Design review of a minibinder against a Leucobacter META domain-containing protein

A phenylalanine, with a proline on one side and a valine and an isoleucine on the other, marks a largely hydrophobic loop on the target, a META domain-containing protein from Leucobacter. This loop, a nearby strand and a few charged side chains make up the site for a helical minibinder of 71 residues. All structures and binding outcomes here are computed predictions, and none has been measured.

The target sequence, possibly one domain of the full protein: MSAVNGRVLGTWASDEPGRPTLVFDASGTVRGSDGCNRIVSKYEETDAGARIAPFVITAVACVGVDQWLAGVASVTLAGGKLTVANAAGVVIGELRRDA

The starting binder: SLSEILTALTLMPKKERVEYLSKASKEELKEYEKVTALLIDLFEKDWDTDAPDVRRTIRRMKKLLRDIRNQ

This is the structural model for those sequences.
């Protein structure tokens, strides 16, 4: 683990179809999946969690998955969960530490 | 959001993409170029480039970057 604050480091997922997931690493890269398509970007730690830089997702056709995580712009750490917000600051879901 | 705009630009037909870019400000084009170039690098470093979905997305982003620069 990096010695930098690192409160968001690791794997965060939701137990729903597609298992949307974000992995924050110590290099400042966030990667994962919205349950269907891949995400990779840079992130900046904030007092409340992290801000996610703009990204492009892959474009695989997918059925039965709510791809809400594709809208991620920031995450807030509270009570062992990440609350996920879009670019407008609207909460769009939450993730739990996966390991 | 910028993520949604860039994703859409990678997926639209070339004529539509070029038309959209021709209407963008110089400041927007500079931002699109910077972000697209960074994302190509991240995809190439952080995903398996032999994966078809990754390879296809990289190709689309490179086409977008070329069209941005040709404005």
């Amino acid at each position: 683990m990096s010695a930098v604050n690192g409160r968001v480091l690791g794997t965060w997922a939701s137990d729903e179809p597609g298992r949307p997931t974000l992995v924050f690493d110590a290099s400042g890269t966030v990667r994962g999946s919205d349950g269907c398509n891949r995400i990779v970007s840079k992130y900046e730690e904030t007092d409340a969690g992290a801000r996610i830089a703009p990204f492009v997702i892959t474009a695989v056709a997918c059925v039965g998955v709510d791809q809400w995580l594709a809208g991620v712009a920031s995450v807030t750490l509270a009570g062992g969960k990440l609350t996920v917000a879009n670019a407008a600051g609207v909460v769009i879901g939450e993730l739990r530490r996966d390991a | 959001s910028l993520s949604e705009i860039l994703t859409a630009l990678t997926l639209m037909p070339k004529k539509e993409r070029v038309e959209y870019l021709s209407k963008a400000s110089k400041e927007e084009l500079k931002e699109y170029e910077k972000v697209t170039a960074l994302l190509i690098d991240l995809f190439e470093k952080d995903w398996d480039t032999d994966a078809p979905d990754v390879r296809r997305t990289i190709r689309r982003m490179k086409k977008l970057l070329r069209d941005i620069r040709n404005q």

The binder's first helix follows the target loop from Pro54 to Ala59. Its third helix lies across that loop and the strand from Val40 to Lys42, while a connecting loop and the fourth helix meet target Arg38. Every edit is to the binder and is made on the current lead, initially the starting design.

Once leucine 42 to tyrosine is considered, binding is expected to fall far below the current lead. Binder Leu42, in the third helix, rests on target Val40, Ser41 and Lys42. Tyrosine keeps the latter two but loses Val40, and binder Phe43 loses target Thr58. The larger ring probably fits this stretch of strand poorly.

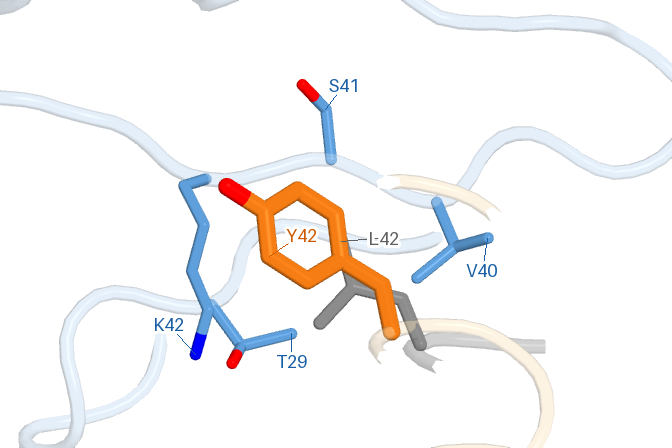
Leucine 42 to tyrosine near target Val40, Ser41 and Lys42, with the old side chain gray, the new one orange and target residues blue. Dashes in these pictures mark polar contacts in a single prediction; some don't hold up in repeat predictions, and the text doesn't count them.

The variant with leucine 42 to valine and phenylalanine 43 to glutamate has much lower predicted affinity than the current lead. It has no reliable modelled pose. Binder Phe43 normally covers target Val40 and Thr58, so shortening its neighbour and putting a charge in its place plausibly strips away hydrophobic contact, though the two effects cannot be separated.

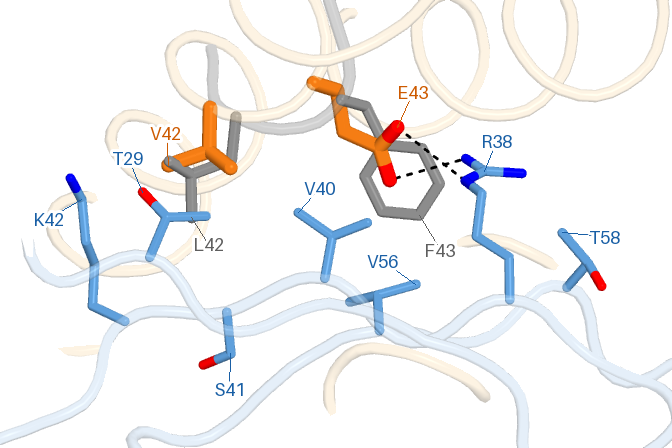
Leucine 42 to valine and phenylalanine 43 to glutamate, with target Val40, Ser41, Lys42, Val56 and Thr58.

When leucine 39 to arginine is introduced, predicted binding is greatly weakened. Binder Leu39, also in the third helix, sits against target Phe55 and Val56. The variant cannot be placed with confidence, but a long, charged side chain may be hard to accommodate so near the middle of the interface.

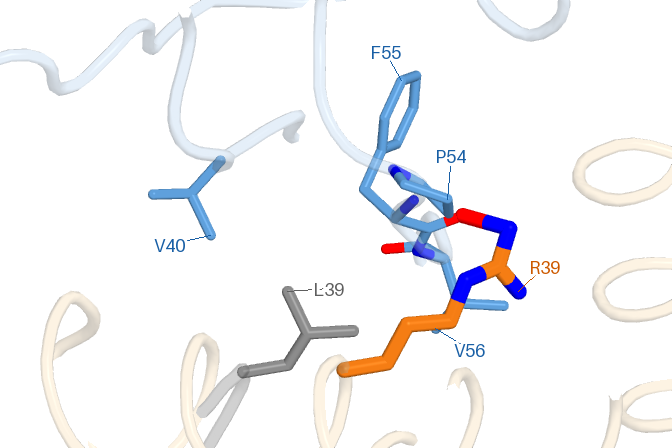
Leucine 39 to arginine, with target Val40, Pro54, Phe55 and Val56.

With leucine 42 to histidine in place, the modelled binder appears to underperform the current lead badly. No dependable pose emerges. Histidine, like tyrosine, substitutes a flat ring with polar character, which suggests that the target strand around Val40 prefers leucine's branched hydrocarbon.

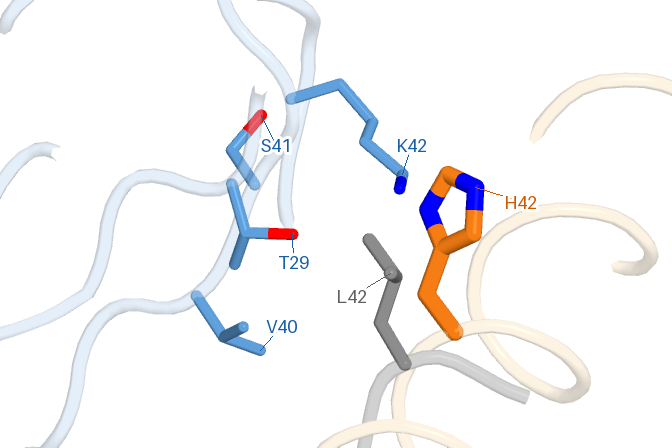
Leucine 42 to histidine, with target Thr29, Val40, Ser41 and Lys42.

For threonine 7 to tryptophan together with leucine 42 to aspartate, binding is expected to drop sharply. The pose is again uncertain. Binder Thr7, in the first helix, hydrogen bonds to the backbone of target Ile57 in the current lead. Tryptophan adds considerable bulk there, while aspartate brings a charge beside target Val40, and either could be responsible.

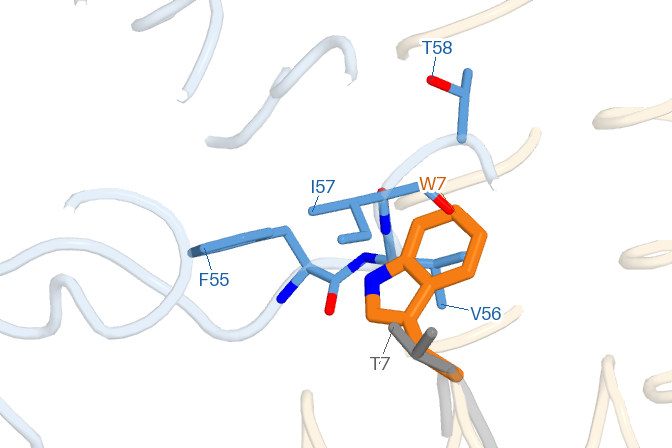
Threonine 7 to tryptophan, with the variant laid onto the earlier design's pose beside target Phe55, Val56, Ile57 and Thr58.

The serine 3 to tyrosine variant has a predicted affinity far below the current lead. Binder Ser3, near the start of the first helix, hydrogen bonds to the backbone of target Phe55. The variant yields no trustworthy pose, but tyrosine's hydroxyl lies much farther from the helix and probably cannot make the same close approach.

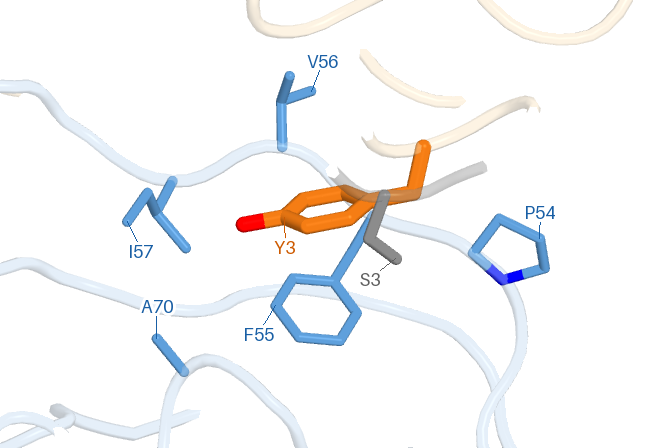
Serine 3 to tyrosine, with target Pro54, Phe55, Val56, Ile57 and Ala70.

When leucine 11 to arginine is introduced, predicted binding improves. Binder Leu11, farther along the first helix, touches only target Ala59. Arginine keeps that contact and adds a hydrogen bond to the backbone of target Thr58, so its length and donor groups seem to suit this end of the loop. The variant becomes the current lead.

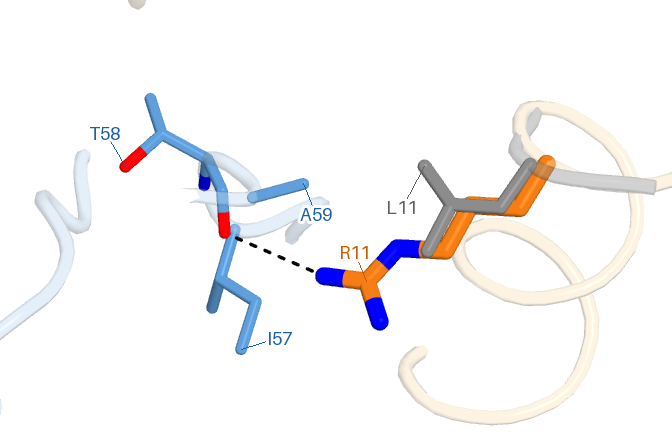
Leucine 11 to arginine, with target Ile57, Thr58 and Ala59.

With tryptophan 47 to tyrosine in place, the binder appears to match the current lead in predicted binding. Binder Trp47, in the loop after the third helix, lies against target Gly32, Arg38 and Val40. Tyrosine keeps Arg38 and Val40, touches Ile39 and hydrogen bonds to the backbone of Gly32 and Ile39. The new bonds may only offset the smaller ring, and Trp47 stays.

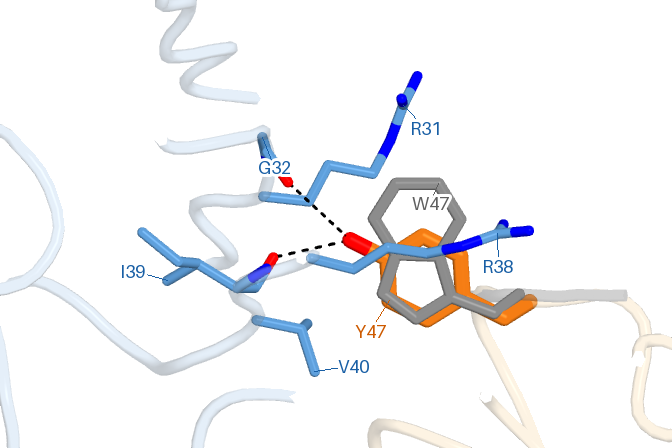
Tryptophan 47 to tyrosine, with target Arg31, Gly32, Arg38, Ile39 and Val40.

Once arginine 11 to glutamate and methionine 61 to glutamine are combined, binding is expected to decrease steeply. Binder Glu11 still touches target Ala59, but cannot donate arginine's hydrogen bond to the Thr58 backbone. Gln61, in the fourth helix, meets target Val56 as methionine does, though with a polar tip. Binder Thr10 loses Val56, while binder Asp53 gains target Thr58. Both the lost bond and the added polarity could contribute.

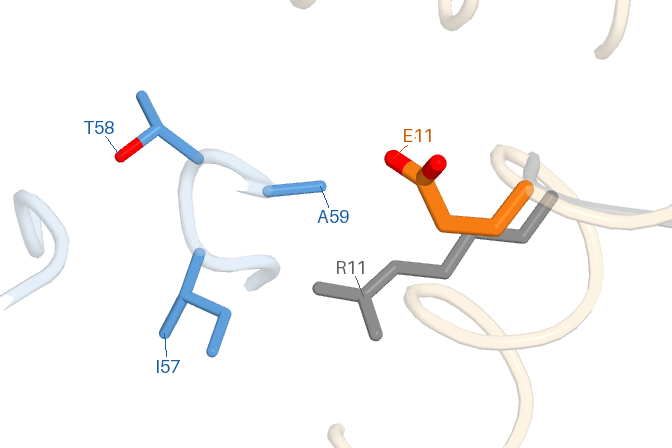
Arginine 11 to glutamate, with target Ile57, Thr58 and Ala59.

The threonine 7 to asparagine variant has higher predicted affinity than the current lead. In the lead carrying Arg11, binder Thr7 only grazes target Phe55, Val56 and Ile57. Asparagine hydrogen bonds to the backbone of Phe55 and Ile57 and rests against Val56. Its amide can both donate and accept, which likely suits an exposed backbone edge. Binder Asp53 gains target Thr58, and Arg11 loses Ala59. Asn7 joins Arg11 in the current lead.

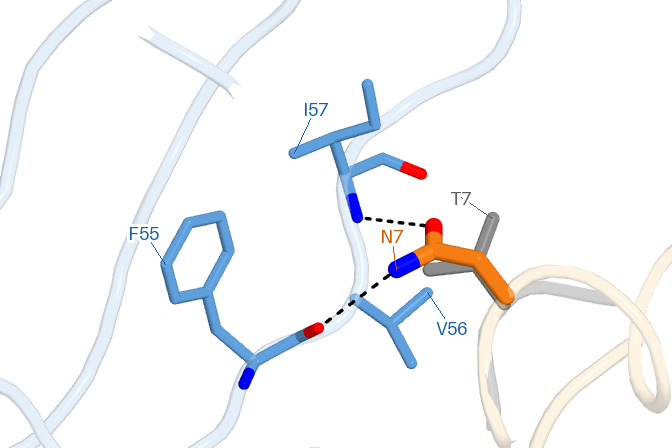
Threonine 7 to asparagine, with target Phe55, Val56 and Ile57.

When threonine 57 to asparagine is introduced, predicted binding is essentially unchanged. Binder Thr57, in the fourth helix, contacts target Thr58. Asparagine retains that contact and adds a hydrogen bond to the backbone of target Ile57, while binder Phe43 loses target Val56. An extra backbone bond evidently need not bring a net gain, and the edit is not kept.

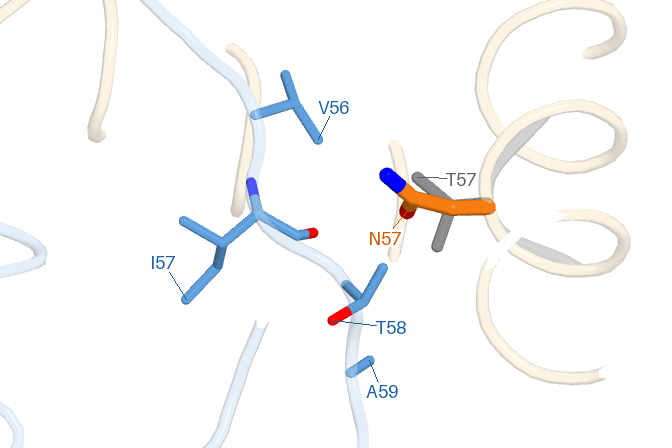
Threonine 57 to asparagine, with target Val56, Ile57, Thr58 and Ala59.

With serine 3 to glycine and phenylalanine 43 to valine in place, the binder is predicted to fall well short of the current lead. Glycine gives up the hydrogen bond to the target Phe55 backbone. Valine keeps only target Val56 from phenylalanine's span of Val40, Val56 and Thr58. Other contacts shift too, with binder Asp53 leaving target Thr58 and Val60. Either reduction in size could account for the result.

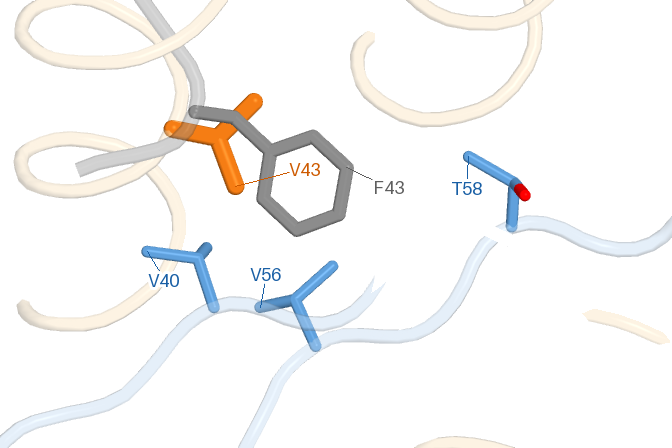
Phenylalanine 43 to valine, with target Val40, Val56 and Thr58.

Once leucine 39 to glutamine and methionine 61 to leucine are combined, binding is expected to rise far above the current lead. Binder Gln39 keeps leucine's contact with target Phe55 and hydrogen bonds to the backbone of target Val40 and Val56, linking strand and loop. Binder Leu61 maintains a hydrophobic contact with Val56. Binder Arg11 regains target Ala59, and binder Val35 meets target Pro54. Given the arginine result at position 39, a shorter, neutral amide seems the better way to reach this backbone, but neither edit is tested alone. Both enter the current lead.

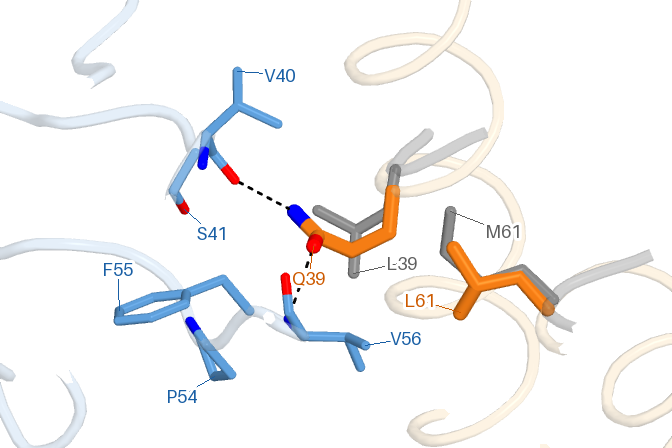
Leucine 39 to glutamine and methionine 61 to leucine, with target Val40, Ser41, Pro54, Phe55 and Val56.

The variant with valine 35 to isoleucine and valine 54 to glutamine has greatly reduced predicted affinity. Binder Ile35, in the third helix, still touches target Pro54, and Gln54, in the fourth, still touches target Arg38. The changes appear nearby: binder Asp46 trades target Val40 for a salt bridge with Arg38, and binder Trp47 loses both Arg38 and Val40. Displacing that ring may cost more than the salt bridge returns, though which edit causes it is unresolved.

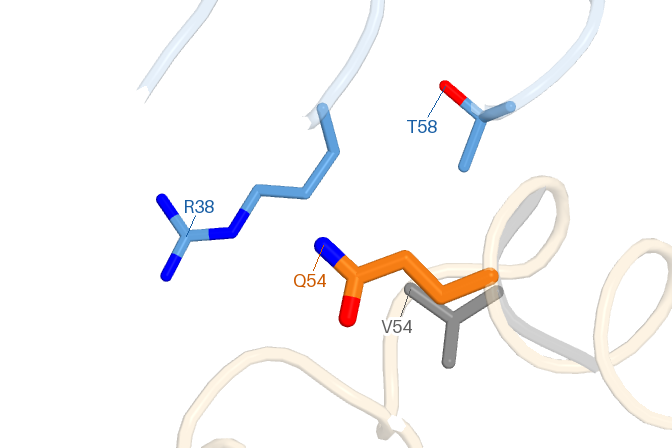
Valine 54 to glutamine, with target Arg38 and Thr58.

When alanine 51 to tryptophan is introduced, predicted binding stays about the same. Binder Ala51, in the loop before the fourth helix, hardly reaches target Arg38. Tryptophan lies against it, but binder Val54 loses its own contact with that arginine. One contact seems simply to replace another, and Ala51 stays.

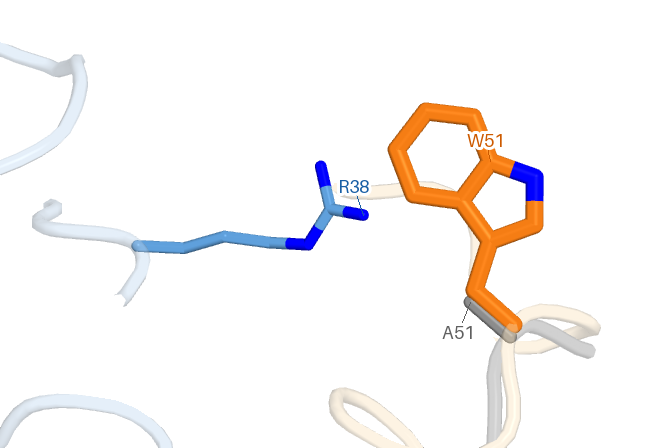
Alanine 51 to tryptophan, with target Arg38.

With aspartate 46 to leucine and threonine 57 to alanine in place, the modelled binder appears level with the current lead. Binder Leu46, at the end of the third helix, keeps target Val40, adds Thr29 and hydrogen bonds through its backbone to target Arg31. Binder Ala57 still meets target Thr58, but binder Thr10 and Phe43 both lose target Val56. Gains and losses may cancel, and neither edit is kept.

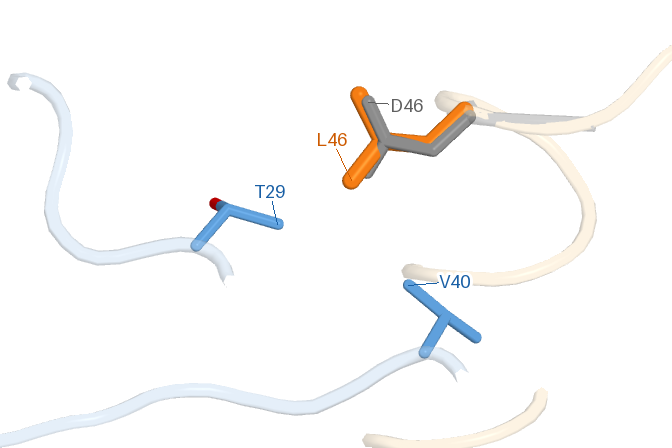
Aspartate 46 to leucine, with target Thr29 and Val40.

For serine 1 to alanine with leucine 2 to methionine, binding is expected to stay level with the current lead. The binder's first residue only brushes target Ala87 in either form, and methionine covers target Pro54 as leucine does. These conservative edits leave the contacts much as they are, and the lead stands.

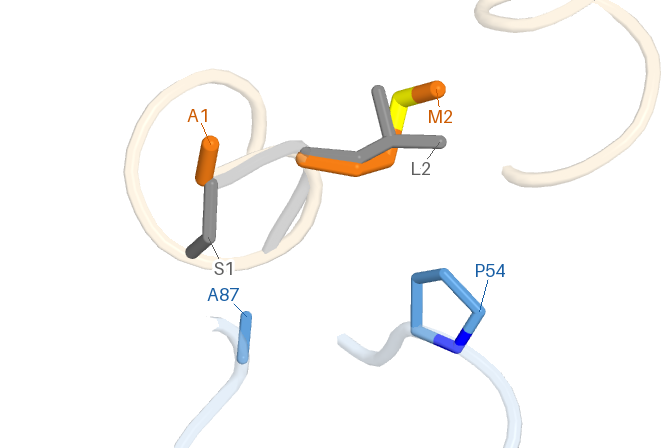
Serine 1 to alanine and leucine 2 to methionine, with target Pro54 and Ala87.

The alanine 51 to valine variant has a predicted affinity about equal to the current lead. Valine, like alanine, scarcely touches target Arg38. Together with the tryptophan result, this suggests that binder position 51 is peripheral and tolerant of size. The edit is not carried forward.

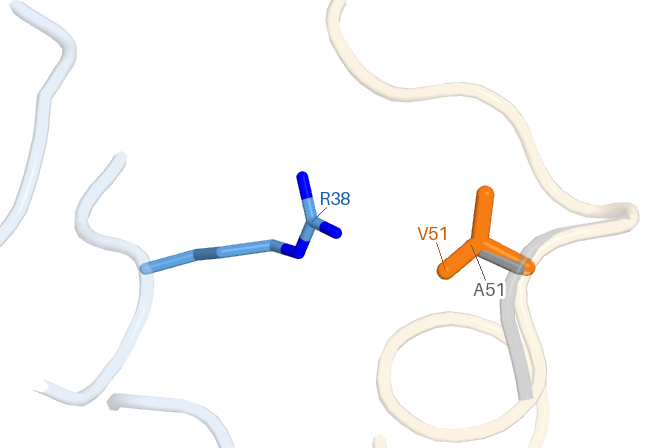
Alanine 51 to valine, with target Arg38.

The best design overall carries threonine 7 to asparagine, leucine 11 to arginine, leucine 39 to glutamine and methionine 61 to leucine. It is predicted to bind far better than the starting design, with a confidently modelled interface.

Its sequence: SLSEILNALTRMPKKERVEYLSKASKEELKEYEKVTALQIDLFEKDWDTDAPDVRRTIRRLKKLLRDIRNQ

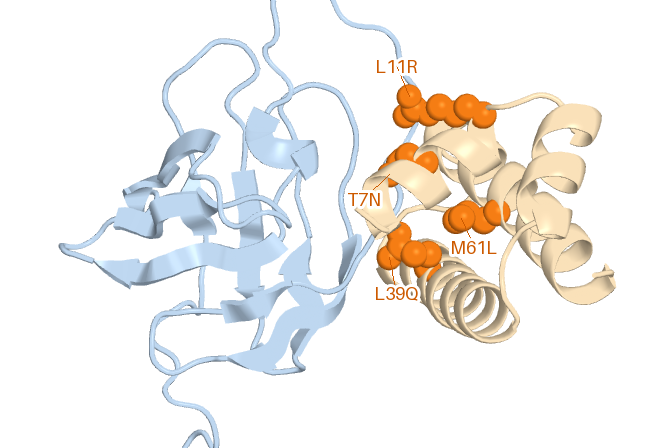
The whole final complex, with the target pale blue, the binder pale orange and the side chains that differ from the start as orange spheres.

The predictions favor a binder that satisfies the target's exposed backbone from Phe55 to Thr58 with polar side chains of suitable reach. That means a small hydroxyl at binder position 3, asparagine at 7 and arginine at 11. Glutamine at 39, supported only in combination with leucine at 61, ties this loop to the backbone of target Val40.

Around those bonds, the predictions favor hydrophobic cover for target Val40 and Val56, supplied by binder Leu42, Phe43 and Leu61. Target Arg38 is met by an aromatic ring at binder position 47, either tryptophan or tyrosine, along with binder Val54 and a salt bridge from Asp53. Binder positions 1, 2, 46, 51 and 57 accept the edits tried without a predicted gain.

The clearest things to avoid are a ring at binder position 42, tyrosine at 3 and arginine at 39. Paired edits also argue, less directly, against shrinking or charging positions 42 and 43, bulk at 7, glycine at 3, glutamate at 11, glutamine at 61, and changes at 35 or 54 that pull Trp47 off the target.